# Fitting a minibinder to a YceI-like protein

The surface in question is a patch of β-strands and adjoining loops, where leucines and exposed backbone lie beside acidic side chains. It belongs to a lipid/polyisoprenoid-binding YceI-like domain-containing protein from the Bacteroidota/Chlorobiota group. A 73-residue minibinder covers it with helices 1 and 4.

Target: MKNKLLNLLIVCSFFLLACEDEGSVSTKEPLLGIYTISKSELTSDATSANGLVSISSGTDITSAIVTAFLSEITCNSNANKAIEIAENNKINFVCRLEDKSQDQGSWAINDARSEFTLTLLIQGNLVPLKLTNLVESSTKIAGNVASIPVPPSLLAAVNSGFAGVTDPAVLISIDIELERLN

Starting binder: SEEERARRAARAVLNLVKQIGDEEAYEKLEEAANEGDYEAFADIIEELADEYPENYNQFMFAKRLIKRYIESQ

Modelled complex:
């Protein structure tokens, strides 16, 4: 008798938790928070036009991405640079451990929550970074940004051969992860 | 400064409109910038945001930075 009552209560609790947690996509509505770029990994080869200089798919280029994408804010350390997804669709760049914040863009998410777009002011340009194959959790926003043109100098930090590349841009595709700092 | 950031946003808009290839809008924006007419510049941005919906968020973010400077004077 007692084991059957306990099992019933456990099953009901699981159903309530499963219905509430997994079926309640509304808990994802507020993406607000402070995030770091915790991962940026090539999903295709980044290759110069003549084919002579390349960085292989799967290479971690996080440091190069942070340096280039967050260049409009100066922090005591690049490790302190973070992105705030804020109310009213605002993106701020922030310096952790300092009282410094700067309005640097806007964010948007489609109704299906399959595409999350960061529109950023990067090095004097209004750059839309559209994350597809979107993965959201309480601690992470992740997706793929396809075929974005970057200067070869960005890639030179990863493969110094790009310092000699004269192409105006190199196309890269990356898996990017934003990790919430809470 | 808010003025420096508005100037950067205005330059970014000019670059975007040049990439779009709207020469008439580019000339109107450049004229407003040369006259220091930030309100005219922002009004043109709003029209462009409606005309080019794929660039709506880019234009509206830039407008936000420029309006912030206008309101700070």
């Amino acid at each position: 008798m007692k084991n059957k009552l306990l099992n019933l209560l456990i099953v009901c609790s699981f159903f309530l938790l499963a219905c509430e947690d997994e079926g309640s996509v509304s808990t994802k509505e507020p993406l607000l928070g402070i995030y770091t770029i915790s991962k940026s990994e090539l999903t295709s080869d980044a290759t110069s036009a003549n084919g002579l200089v390349s960085i292989s798919s799967g290479t971690d280029i996080t440091s190069a991405i942070v340096t280039a994408f967050l260049s409009e804010i100066t922090c005591n350390s690049n490790a302190n640079k973070a992105i705030e997804i804020a109310e009213n669709n605002k993106i701020n760049f922030v310096c952790r451990l300092e009282d410094k914040s700067q309005d640097q863009g806007s964010w948007a998410i489609n109704d299906a929550r399959s595409e999350f777009t960061l529109t950023l002011l990067i090095q004097g340009n209004l750059v839309p970074l559209k994350l597809t194959n979107l993965v959201e959790s309480s601690t992470k926003i992740a997706g793929n940004v396809a075929s974005i043109p970057v200067p070869p100098s960005l890639l030179a930090a990863v493969n110094s051969g790009f310092a000699g590349v004269t192409d105006p841009a190199v196309l890269i595709s990356i898996d990017i992860e934003l990790e919430r700092l809470n | 400064s808010e003025e420096e950031r508005a100037r950067r946003a205005a330059r970014a808009v000019l670059n975007l409109v040049k990439q779009i290839g709207d020469e008439e809008a580019y000339e109107k924006l450049e004229e407003a910038a040369n006259e220091g007419d930030y309100e005219a510049f922002a009004d043109i941005i709003e029209e462009l945001a409606d005309e080019y919906p794929e660039n709506y968020n880019q234009f509206m973010f830039a407008k936000r930075l420029i309006k912030r400077y206008i309101e700070s004077q």

Structures and outcomes here are computed, not measured, with each effect based on a model's assessment of the interface. Every round mutates the reference, the best binder so far.

## Round 1: R64N and R68K

On binder helix 4, Arg64 and Arg68 both form salt bridges with target Asp103, and Arg64 hydrogen-bonds to target Gly105's backbone. What do R64N and R68K do to binding?

Prediction: Binding becomes far weaker, and the model cannot place the binder reliably. Disrupting the arginines' bonds is a plausible cause.

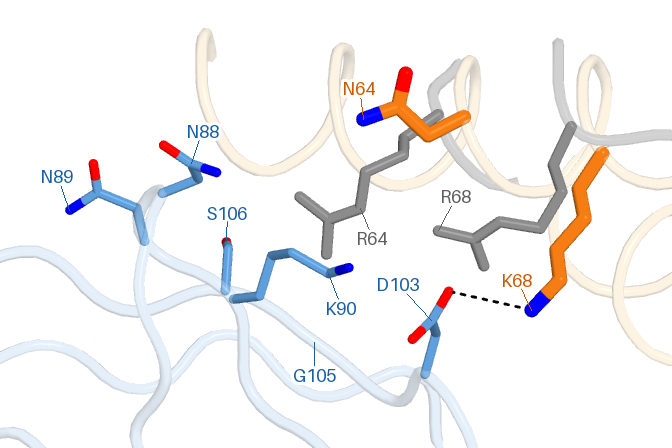
R64N and R68K near target Lys90, Asp103 and Gly105, with old side chains gray, new ones orange and target residues blue. Each close-up shows one of several predicted models, with close polar atoms joined by dashes; the discussion ignores those that don't recur across predictions.

## Round 2: F61L

Binder Phe61, on helix 4, lies against target Asp103, Gln104, Gly105, Leu121 and Leu126. Is it true that F61L would impair recognition?

Prediction: No, recognition improves, and F61L enters the reference. The leucine meets target Gly105, Thr119, Leu120 and Leu126, while binder Leu65 gains contact with target Leu121. A smaller, branched side chain apparently fits these strands better than a rigid ring.

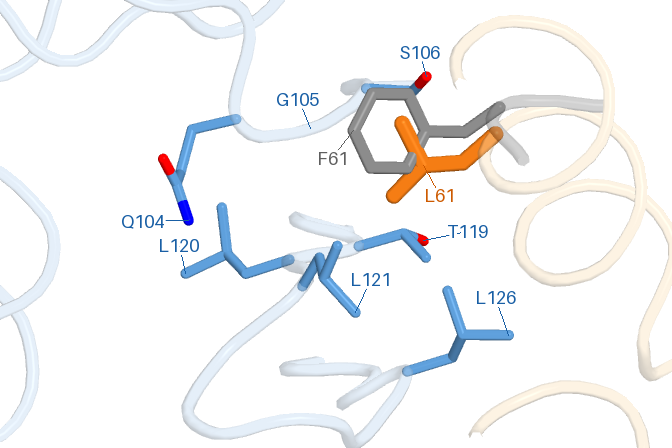
F61L among target Gly105, Thr119, Leu120 and Leu126.

## Round 3: R11Q and A12G

On binder helix 1, Arg11 has no lasting contact, while Ala12 rests on target Asn125 and Leu126. Which way do R11Q and A12G shift affinity?

Prediction: Upward, and both are kept. Binder Gln11 only grazes target Gly124, but Gly12 forms a backbone-to-backbone hydrogen bond with it. Binder Asn15 gains bonds to target Gly124 and Asn125. Losing a methyl group may let the helix approach, though neither mutation is tested alone.

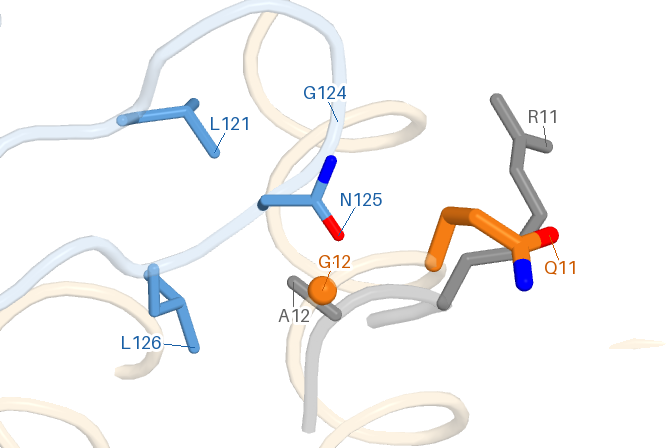
R11Q and A12G beside target Gly124, Asn125 and Leu126.

## Round 4: A9I and L61F

Binder Ala9, on helix 1, brushes target Leu121 and Leu126, and binder Leu61 sits on the strands. Would an A9I, L61F variant lose grip?

Prediction: Yes, its grip loosens greatly. Binder Ile9 contacts target Leu121, Phe61 gives up target Thr119 and Leu120, and binder Gly12 loses its backbone bond. The combined bulk may prop the helices away.

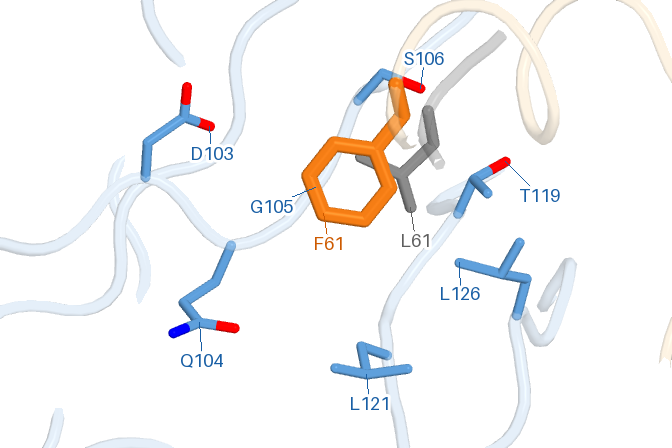
L61F near target Gln104, Gly105 and Leu126.

## Round 5: G12A and L61F

Binder Gly12 bonds to target Gly124, and binder Leu61 reaches target Thr119 and Leu120. How does reverting both, with G12A and L61F, affect recognition?

Prediction: Recognition suffers. Both residues resume their starting contacts, and the bond from binder Asn15 to target Asn125 disappears. The smaller pair seems to allow a closer fit.

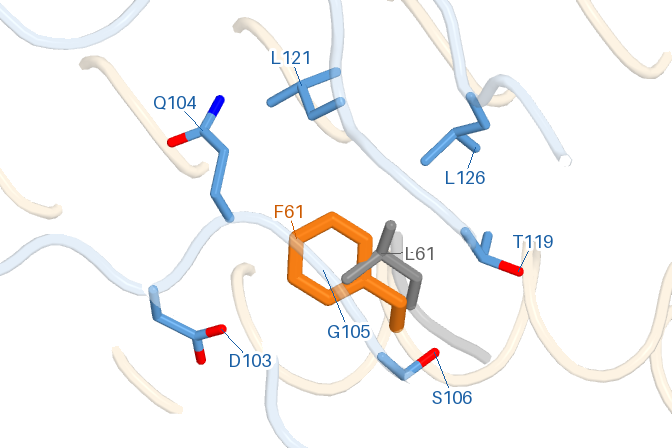
L61F with target Asp103, Gln104, Gly105 and Leu121.

## Round 6: Q58H and L65K

On helix 4, binder Gln58 touches target Thr119, Leu126 and Pro128 and hydrogen-bonds to Leu126's backbone. Binder Leu65 covers target Asp103 and Leu121. What consequence do Q58H and L65K have for binding?

Prediction: Binding becomes much weaker, with no dependable arrangement of the complex. Histidine may miss the backbone bond, and lysine may bring charge against a nonpolar surface.

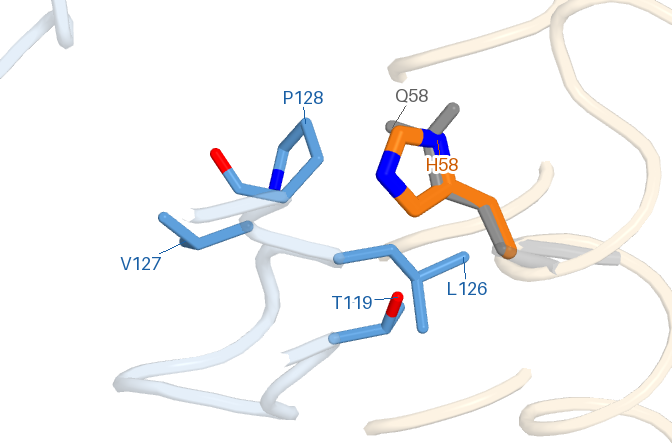
Q58H, laid onto the earlier design's pose, near target Thr119, Leu126 and Pro128.

## Round 7: R5V and R8M

On helix 1, binder Arg5 hydrogen-bonds to target Gln102, and binder Arg8 forms a salt bridge with target Glu72. R5V and R8M would impair recognition: true?

Prediction: Not true; recognition stays about steady, and the reference stands. The valine skims target Asp103 and Leu121, while the methionine lies against target Glu72, Leu121 and Gly124. New packing may offset the lost polar bonds.

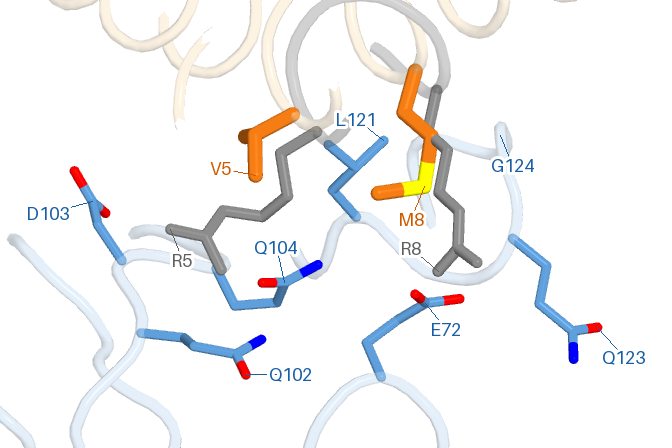
R5V and R8M near target Glu72, Gln102 and Leu121.

## Round 8: L61F and R68K

Binder Leu61 nestles between target Gly105 and Leu126, and binder Arg68 pairs with target Asp103. In which direction do L61F and R68K move affinity?

Prediction: Downward. The ring again misses target Thr119 and Leu120, and the lysine hardly reaches Asp103. Every return to phenylalanine has accompanied a decline, which casts suspicion on the ring.

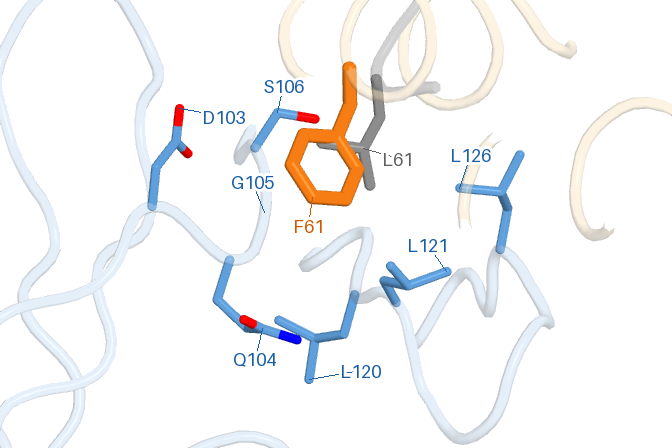
L61F beside target Gly105, Leu120, Leu121 and Leu126.

## Round 9: A9R and R68K

Binder Ala9 lightly touches target Leu121 and Leu126, while binder Arg68 bridges to target Asp103. Would A9R with R68K loosen the binder's grip?

Prediction: Yes, severely. The lysine keeps the salt bridge, but the new arginine presses on target Leu121, and binder Gly12 and Asn15 lose their bonds to target Gly124. Crowding at position 9 seems the likelier cause, echoing round 4.

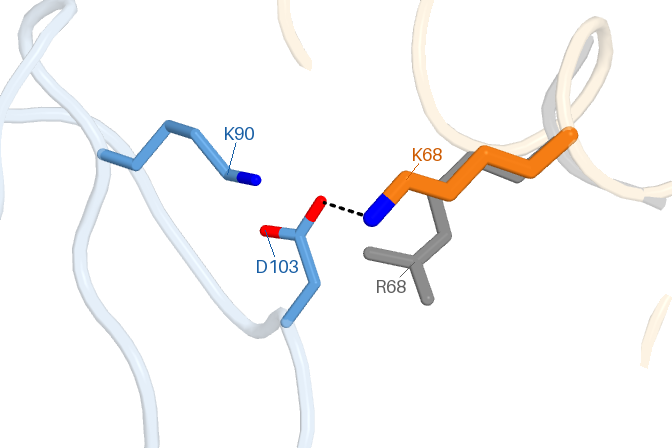
R68K with target Lys90 and Asp103.

## Round 10: R5M

Binder Arg5 both leans on and hydrogen-bonds to target Gln102. What is the effect of R5M on recognition?

Prediction: Recognition looks essentially the same, so the mutation is left behind. Methionine makes only glancing contact with target Gln102, Asp103, Gln104 and Leu121, suggesting that the arginine's bond contributes little.

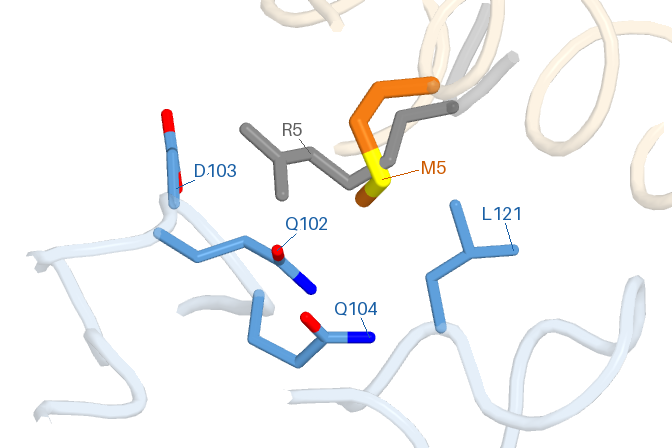
R5M near target Gln102, Asp103, Gln104 and Leu121.

## Round 11: R64S and R68P

Binder Arg64 and Arg68 share target Asp103, and Arg64 also bonds to target Gly105 and Ser106. What happens to binding with R64S and R68P?

Prediction: Binding weakens. Neither replacement keeps a stable contact, so the lost bonds probably matter, and proline may also strain the helix. The contacts do not explain why round 1's gentler mutations cost more.

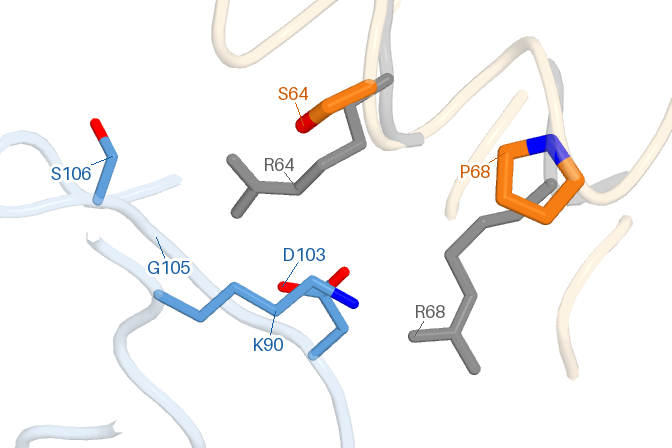
R64S and R68P opposite target Asp103, Gly105 and Ser106.

## Round 12: N15S and N57W

Binder Asn15 bonds to target Gly124 and Asn125, while Asn57, on binder helix 4, just reaches target Thr119. Is it true that N15S and N57W would harm recognition?

Prediction: No, recognition holds roughly level, and neither is adopted. The serine loses contact, but the tryptophan settles against target Asn89 and Ala108. A gain may cancel a loss, or both may be minor.

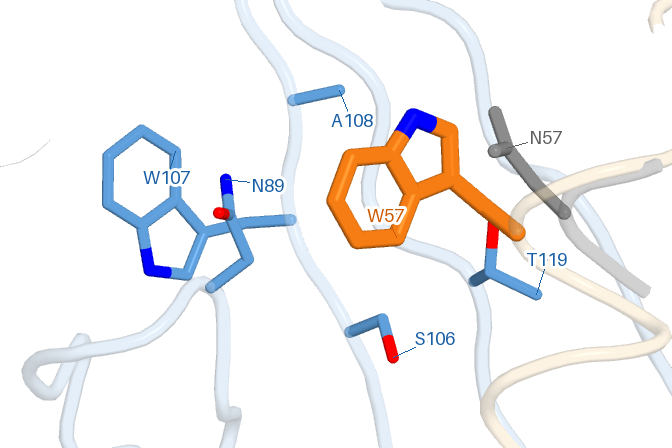
N57W near target Asn89, Ala108 and Thr119.

## Round 13: R5L and R68K

Binder Arg5 bonds to target Gln102, and binder Arg68 pairs with target Asp103, close to the target's positive Lys90. Where do R5L and R68K send affinity?

Prediction: Neither up nor down appreciably, so the reference stays. The leucine still touches Gln102, and the new lysine preserves the salt bridge. Either positive side chain can apparently serve at position 68.

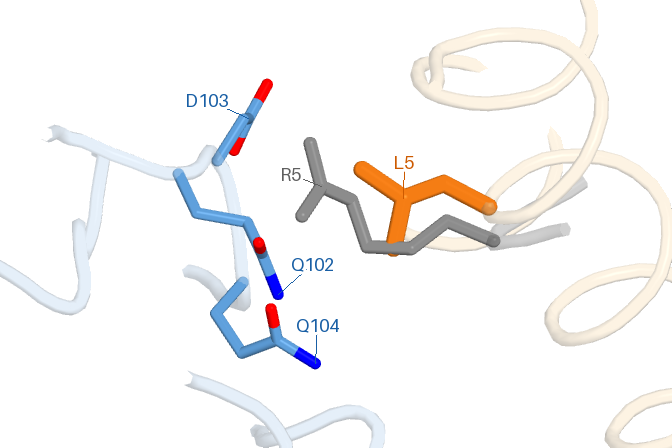
R5L beside target Gln102, Asp103 and Gln104.

## Round 14: G12N

Binder Gly12 meets target Gly124 backbone to backbone. If the G12N variant were made, would it lose grip?

Prediction: Yes, by a wide margin. The asparagine bonds to the backbone of target Gly124 and Leu126, but the binder shifts. Its Asn15 loses its hydrogen bonds, and its Gln58 stops packing against target Leu126. There seems to be little room for a side chain here, even one that makes bonds of its own.

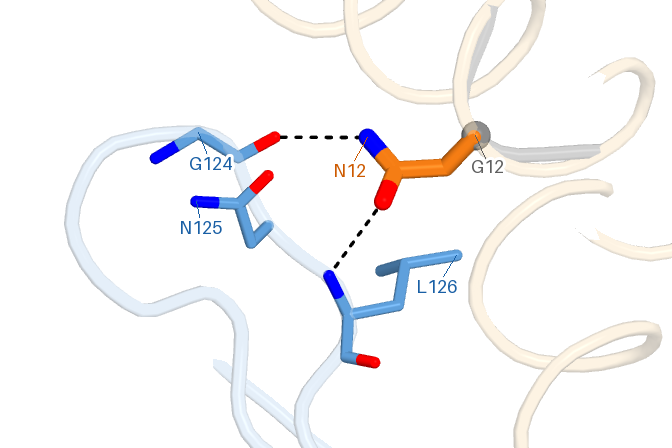
G12N near target Gly124, Asn125 and Leu126, with the old binder laid onto the new pose.

## Round 15: R8K and N57D

Binder Arg8 pairs with target Glu72 and rests on target Leu121, while binder Asn57 grazes target Thr119. How well is the target recognized after R8K and N57D?

Prediction: Recognition improves, and both join the reference. The lysine keeps the arginine's contacts and adds target Gly124, while the aspartate only brushes target Ser106, Ala108 and Thr119. A snugger fit at the loop may help, but the two contributions cannot be separated.

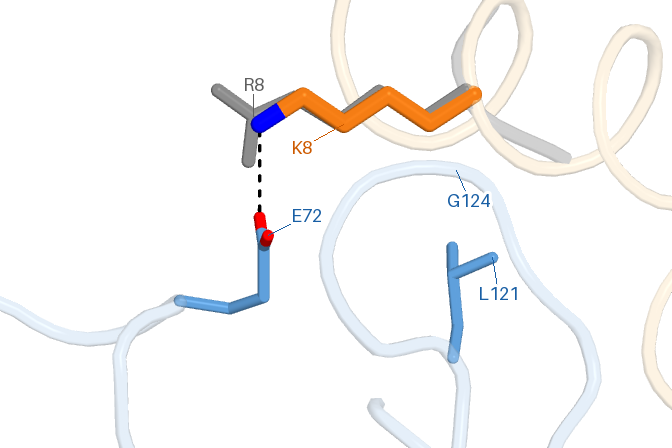
R8K with target Glu72, Leu121 and Gly124.

## Round 16: A62E

Binder Ala62, on helix 4, sits against target Leu126. What does A62E mean for binding?

Prediction: Binding becomes far weaker, and no trustworthy placement emerges. Glutamate probably forces both bulk and charge into a tight, nonpolar spot.

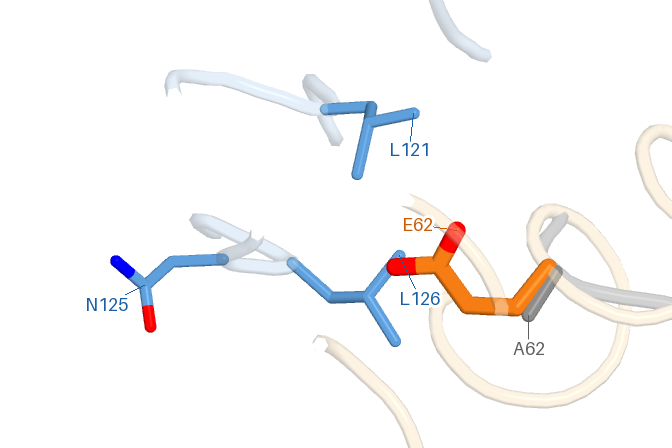
A62E, laid onto the earlier design's pose, near target Leu121, Asn125 and Leu126.

## What this target wants

The best design comes from round 15 and carries R8K, R11Q, A12G, N57D and F61L. Its interface is confidently modelled, and it is predicted to bind far better than the start.

Final binder: SEEERARKAAQGVLNLVKQIGDEEAYEKLEEAANEGDYEAFADIIEELADEYPENYDQFMLAKRLIKRYIESQ

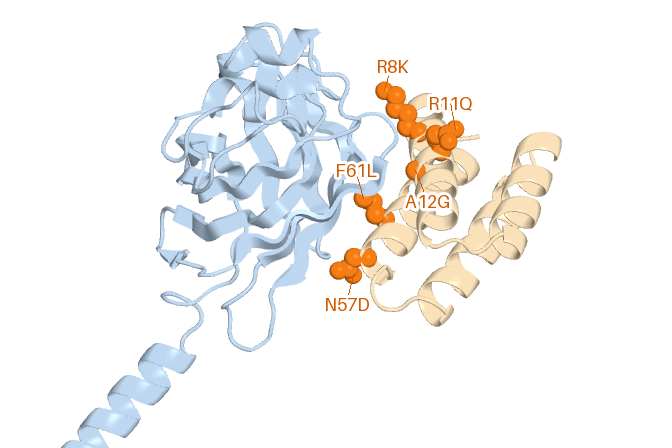
The final complex, with the target pale blue, the binder pale orange and side chains that differ from the start as orange spheres.

The predictions favor a close fit around target Leu121, Gly124 and Leu126. On binder helix 4, that means leucine at 61 and alanine at 62, flanked by the hydrogen-bonding Gln58 and nonpolar Leu65, which are only tested together. Binder Arg64 and a positive residue at 68 complement target Asp103.

On binder helix 1, they favor alanine at 9 and glycine at 12, with Lys8 facing target Glu72. Binder position 5 is tolerant, and Asn15's bonds appear dispensable, at least alongside tryptophan at 57.

The changes they argue against are added bulk at binder positions 9 or 12, phenylalanine at 61, glutamate at 62, and removing the positive charges that face target Asp103.